# Shaping a nanobody against dihydrofolate reductase

The surface this nanobody covers on Bacteroidia dihydrofolate reductase is mostly loops, bordered by helices and a little strand. It mixes charged, polar and hydrophobic side chains.

Target sequence: MHISIIVVIDKKGGIGFSGDQLAYISGDLKRFKQLTTGHPIVMGRKTYESLPNGALPNRRNIVLTRNPQLTCNGCEMARTIEDVLDKCRKEQELFVIGGGEVYDIFMPVATRIYFTHIHHKFDDVDTWFPEIKRDDWNSVMMEGPFTDPKTNLQFSYETVERK

Starting nanobody: EVQLVESGGGLVQPGGSLRLSCAASGFTFFGGNMSWVRQAPGKGLEWVATIFREINATDYVDSVKGRFTISRDNAKKSLYLQMNSLRAEDTAVYYCAKINFSLFSPYIGYRGQGTLVTVSS

The two are predicted to dock like this:
Amino acid sequence: MHISIIVVIDKKGGIGFSGDQLAYISGDLKRFKQLTTGHPIVMGRKTYESLPNGALPNRRNIVLTRNPQLTCNGCEMARTIEDVLDKCRKEQELFVIGGGEVYDIFMPVATRIYFTHIHHKFDDVDTWFPEIKRDDWNSVMMEGPFTDPKTNLQFSYETVERK
Amino acid sequence: EVQLVESGGGLVQPGGSLRLSCAASGFTFFGGNMSWVRQAPGKGLEWVATIFREINATDYVDSVKGRFTISRDNAKKSLYLQMNSLRAEDTAVYYCAKINFSLFSPYIGYRGQGTLVTVSS
């Protein structure tokens, strides 16, 4: 089973500010859907609660939280990384979609990372992606640069796989 | 407490101009994506314009392009909408909104009470 992280980062490794993503990239939603549809996704409580329509369709939604009182419609609850991995033991690929604490928890076992690199350094960031040793990873796909027509931000896609 | 307070609405003749203002308090304004949305009588909400955090890129619904200008003053924690060449179809309650994103999906995080703009001869 591949354990795949999918993340949007800026030039400094920033991923968020005040509970929001750093930038809107209109085309990146299509890529996110194409990669994750038909596969289980795992997220933290705050990421789940930020979804305007609840659980994402056409995907097995798993929420990792220590809160025993949290319930959700259309998703599965897990309390530990081991619970998540056990729930997914017959799956081909598990997508880790955030937030920052969940990225930290899954980084030691991740085998693949799907990056969206924003070619900008945002001033206001309070959440960062875990540092990785690039020597431990192979870059297996690069696409771009692209320019977002609404924001004029440049961005690129990169896929890395653990050696 | 998060507050967004709109002002500057009123009655104006077709072809006229108005400038809407929105005063923000109770949150970190300068790091936010801000929008104007409007609701015409008997209609649903329509997105009008957005100004994006930091980069100040702007986007507009096609029906107002070239007539409306969104701007912000981060020091005053204020959002503005300059409306020129107003038409009867611009008649609506205009709302200031802070837009949040989750998994690339925009949604209204906070909205004010609105200010009425009436365009009538």

All structures and binding changes here are computed by a model, not measured. Each step mutates the parent, the best design so far, within its binding loops, CDR1, CDR2 and CDR3.

## The CDR2 and CDR3 loops

Step 1. Had the parent carried F52L in CDR2, would it be expected to hold the target more firmly?

Prediction: No, less firmly. The model cannot place either the starting design or this variant reliably, so contacts cannot explain the cost of losing the aromatic ring.

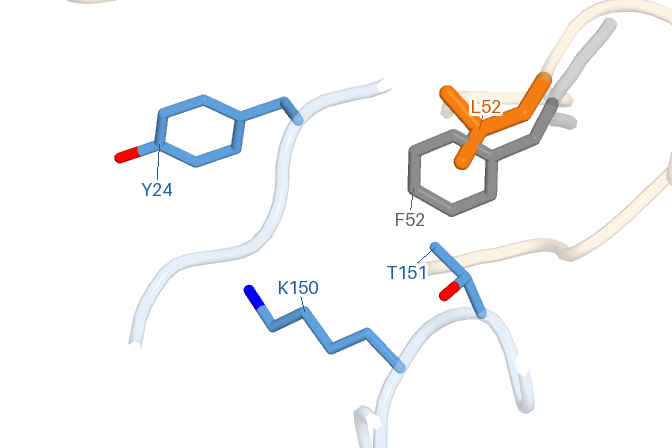
F52L near target Tyr24, Lys150 and Thr151, with the old side chain gray, the new one orange and target residues blue. Here and below, any dashes link polar atoms that lie close in one sampled model; the text counts only contacts that most of the models share.

Step 2. True or false: the CDR3 variant N100R/F104P and the parent are predicted to bind about equally?

Prediction: False; the variant binds worse. It adds a positive charge and a backbone-restricting proline, but its position on the target is uncertain and neither mutation can be singled out.

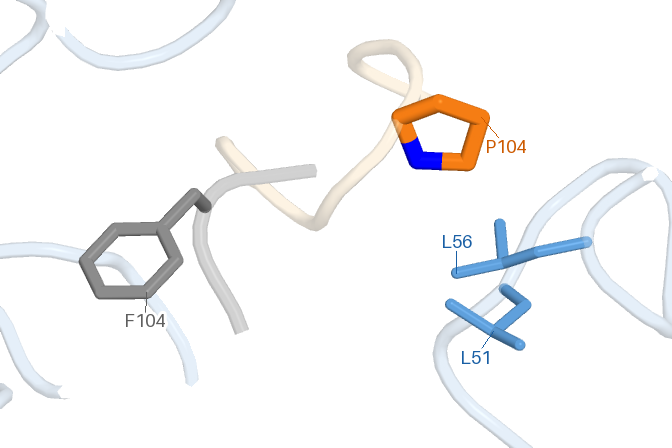
F104P near target Leu51 and Leu56, with the old binder laid onto the new pose.

Step 3. Might A57I/Y107W make this a weaker binder in the model?

Prediction: Yes, a weaker binder. Both side chains grow, one in CDR2 and one in CDR3, and there is no dependable structure to say why that hurts.

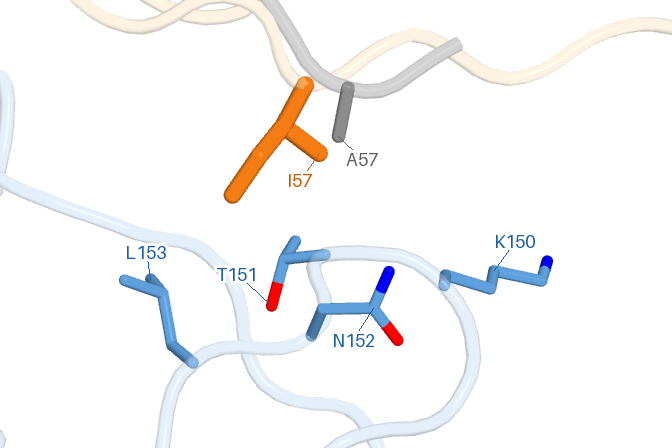
A57I near target Lys150, Thr151 and Leu153.

Step 4. Suppose you need predicted binding at least as good as the parent's. Does I55M clear that bar?

Prediction: No, it falls short. A branched CDR2 side chain becomes longer and more flexible, and the binding mode remains unresolved.

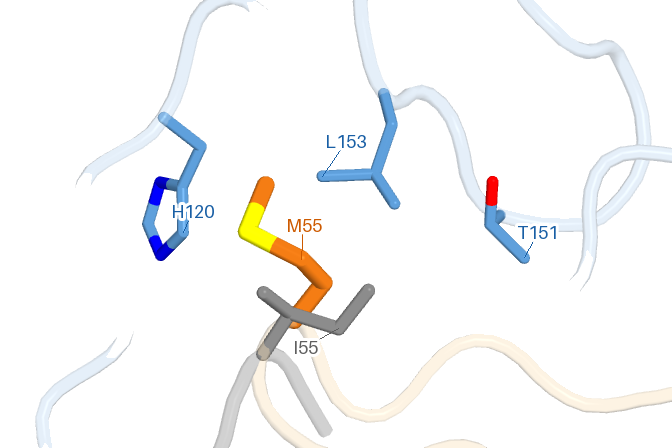
I55M near target His120, Thr151 and Leu153.

Step 5. Does R53V retain less computed affinity than the parent?

Prediction: Yes, it retains less. CDR2 trades a long, charged hydrogen-bond donor for a short hydrophobic group, again without trustworthy contacts to interpret.

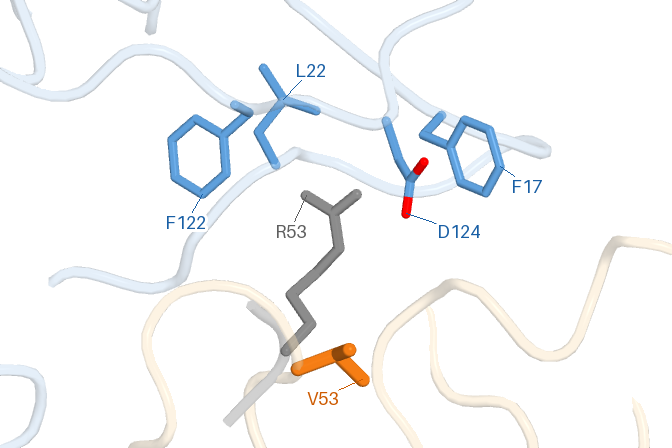
R53V near target Phe17, Leu22, Phe122 and Asp124.

Step 6. With F101M/S102T/L103M in CDR3, would the modelled grip be firmer?

Prediction: No, it is looser. The docking stays uncertain, and the effects of these adjacent mutations cannot be separated. The starting design is still the parent.

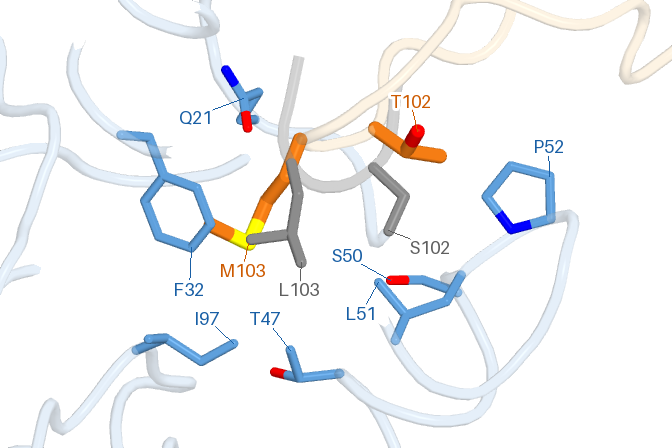
L103M and S102T near target Phe32, Thr47, Ser50 and Ile97.

Step 7. Claim: F101I leaves predicted binding about the same. True or false?

Prediction: False; the variant binds better and becomes the parent. The previously unplaced nanobody now has a well-defined position. In CDR3, the backbone of Ile101 hydrogen-bonds to target Asp20 and to the backbone of target Gln21, and the residue rests against target Gln21 and Tyr24. A branched side chain smaller than phenylalanine may let the backbone settle against this target loop.

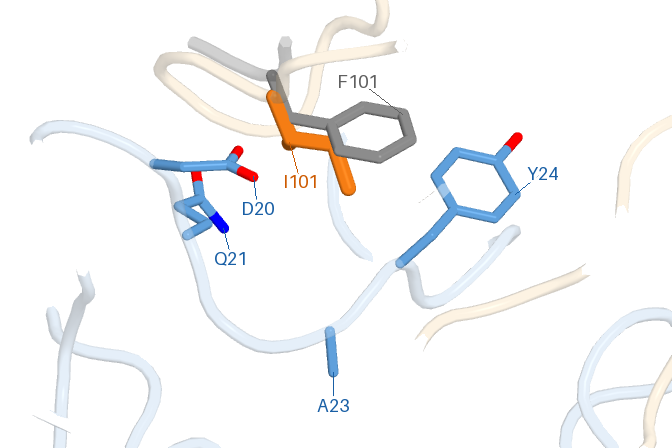
F101I near target Asp20, Gln21, Ala23 and Tyr24.

## Around the CDR2 contact patch

Step 8. Could you say whether F52R/D59E/S105G weakens predicted binding?

Prediction: Yes, greatly. In the parent's CDR2, Phe52 lies against target Tyr24, Lys150 and Thr151, and Asp59 forms a salt bridge with that lysine. Ser105 in CDR3 only grazes target Leu29. The variant can no longer be placed reliably. An arginine beside the target's lysine could be repelled, though the longer acid or the flexible glycine may also contribute.

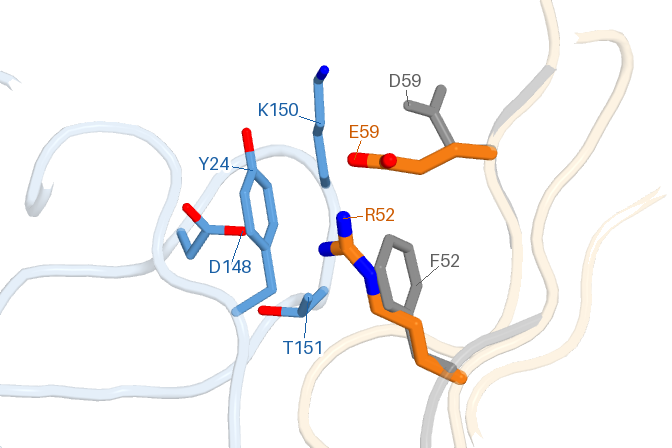
F52R and D59E near target Tyr24, Lys150 and Thr151, with the variant laid onto the parent's pose.

Step 9. Is I55N/A57Q expected to bind at least as well as the parent?

Prediction: No, it falls short. The parent's Ile55 touches target Thr151 and Leu153, and its Ala57 also meets Thr151. With polar amides at both positions, the binding mode becomes uncertain, suggesting that this patch prefers nonpolar partners.

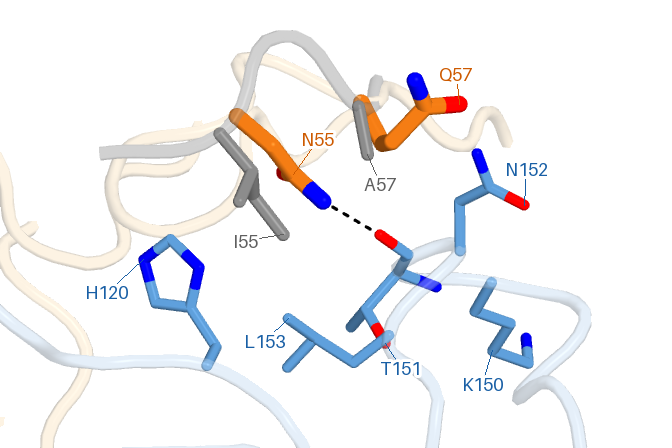
I55N and A57Q near target His120, Thr151 and Leu153.

Step 10. Does E54G retain less predicted affinity than the parent?

Prediction: No, about the same, and the parent stays. Binder Glu54 hydrogen-bonds to target His120 and the Asp123 backbone and touches target Phe122 and Asp123, but it also brings its negative charge close to that aspartate. Gly54 makes only a backbone hydrogen bond to His120.

Nearby, binder Arg53 trades packing against target Leu22 and Phe122 for a hydrogen bond to the Leu22 backbone, among other shifts. Relief from repulsion may roughly offset the lost contacts.

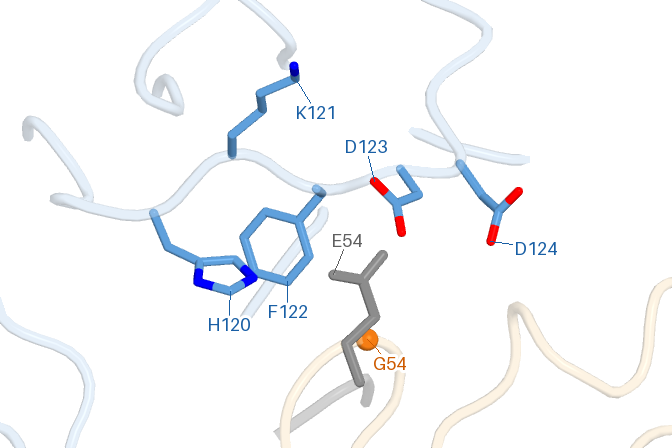
E54G near target His120, Phe122, Asp123 and Asp124.

## CDR1 and its neighbors

Step 11. Had the parent carried F29H/Y107F, would its predicted hold be firmer?

Prediction: No, far weaker. Phe29 in CDR1 sits against target Phe17 and Asp124, while Tyr107 in CDR3 just brushes target Ser50. The variant has no reliable placement. Either the more polar ring at 29 or the missing hydroxyl at 107 could be responsible.

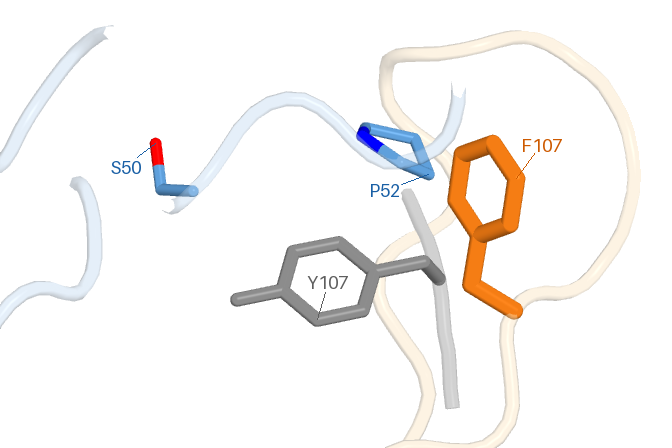
Y107F near target Ser50 and Pro52, with the variant laid onto the parent's pose.

Step 12. True or false: F29H/I55A and the parent bind about equally in the model?

Prediction: False; the variant binds far worse, and its docking is unresolved. Besides altering binder Phe29, it shortens the isoleucine that reaches target Thr151 and Leu153. Sharing F29H with the previous step casts suspicion on histidine, but neither step tests it alone.

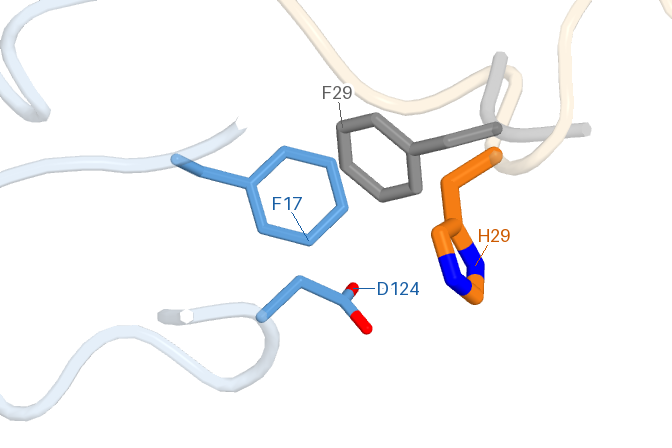
F29H near target Phe17 and Asp124, with the variant laid onto the parent's pose.

Step 13. Might F30S make the nanobody a weaker predicted binder?

Prediction: Not weaker; stronger, in fact, and it becomes the parent. Phe30 in CDR1 has no consistent partner, whereas Ser30 hydrogen-bonds to target Asp124. Binder Glu54 gains a hydrogen bond to that aspartate's backbone, and binder Arg53 now bonds to the backbone of target Leu22 instead of leaning on the residue. A hydroxyl plausibly suits this acidic spot better than an unengaged ring.

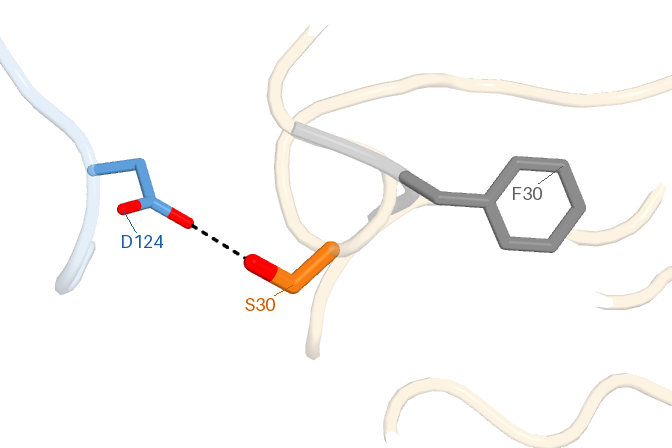
F30S near target Asp124.

## CDR3 and the wider interface

Step 14. You need a variant that at least matches the parent's predicted binding. Does I101G qualify?

Prediction: No, it falls short. Gly101 keeps the backbone hydrogen bonds to target Asp20 and Gln21 and adds one to Tyr24, but loses isoleucine's packing against Gln21 and Tyr24. Binder Phe52 also loses touch with that tyrosine. Since isoleucine outperforms both phenylalanine and glycine, the site seems to favor a hydrophobic side chain of intermediate size.

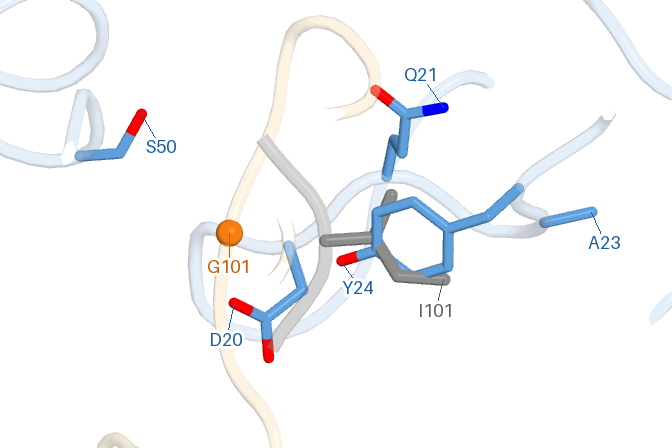
I101G near target Asp20, Gln21 and Tyr24.

Step 15. Does E54G/N100R/S102T retain less modelled affinity than the parent?

Prediction: No, it holds more, and all three mutations carry forward. Where binder Asn100 simply touches target Asp20, Arg100 adds a salt bridge to it and a hydrogen bond to the backbone of target Gly19, although binder Lys98 loses its own bridge to Asp20. Gly54 removes a negative charge near target Asp123 and Asp124, giving up the glutamate's contacts for a backbone hydrogen bond to target His120. Thr102 stays against target Ser50 but lacks serine's hydrogen bond.

Better charge matching is a reasonable explanation, but no single mutation can take the credit. Each has already appeared in a neutral or losing variant, so context probably matters.

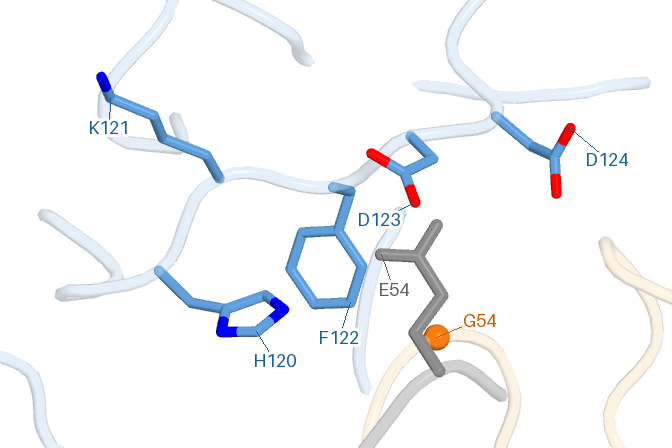
E54G beside target His120, Phe122, Asp123 and Asp124.

Step 16. With S30K/F104V, would the nanobody be expected to hold on more firmly?

Prediction: Yes, more firmly, and both mutations are kept. Lys30 replaces serine's hydrogen bond to target Asp124 with a salt bridge and packing. In CDR3, Phe104 touches target Leu56, whereas the smaller Val104 meets target Pro52. Binder Phe52 also regains contact with target Tyr24. The charge pair, the repacking or both may account for the gain.

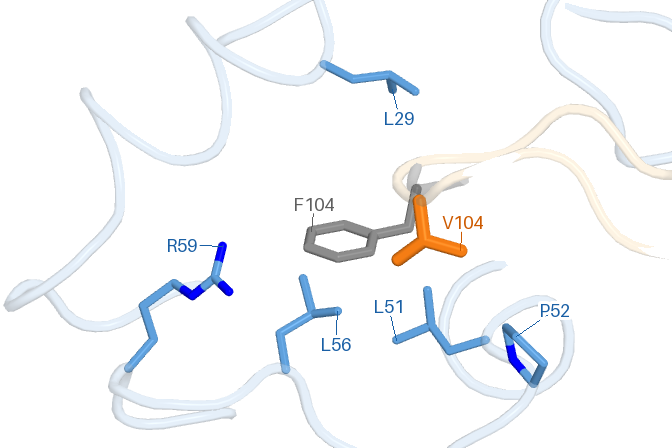
F104V near target Leu51, Pro52 and Leu56.

## The whole interface

The best design carries F30K/E54G/N100R/F101I/S102T/F104V relative to the start. It is predicted to bind far better, with a confidently modelled interface.

Final nanobody: EVQLVESGGGLVQPGGSLRLSCAASGFTFKGGNMSWVRQAPGKGLEWVATIFRGINATDYVDSVKGRFTISRDNAKKSLYLQMNSLRAEDTAVYYCAKIRITLVSPYIGYRGQGTLVTVSS

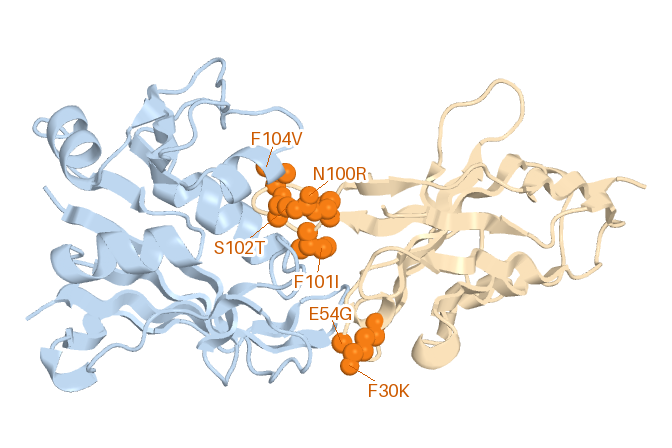
The final complex, with the target pale blue, the binder pale orange and side chains that differ from the start as orange spheres.

In CDR3, the predictions favor isoleucine at 101, with its backbone bonded to target Asp20 and Gln21 and its side chain by Tyr24. Both phenylalanine and glycine fare worse. Hydrophobic neighbors extend the contact, with Leu103 against target Phe32 and Ile97, and Val104 against target Pro52.

Opposite the target's aspartates, they favor hydrogen-bond donors and positive charges: serine or lysine at 30 for Asp124, and arginine at 100 for Asp20, though the charged residues are tested only in combinations. Position 54 tolerates glycine. Binder Arg53, which meets target Phe17 and the backbones of Leu22 and Asp124, is preferred to valine.

Elsewhere in CDR2, the predictions favor keeping aromatic Phe52, branched Ile55 and small Ala57 around target Thr151, with acidic Asp59 facing target Lys150. They argue against leucine at 52 and methionine at 55 and, on the less direct evidence of combined mutations, against polar or charged replacements at 29, 52, 55 and 57.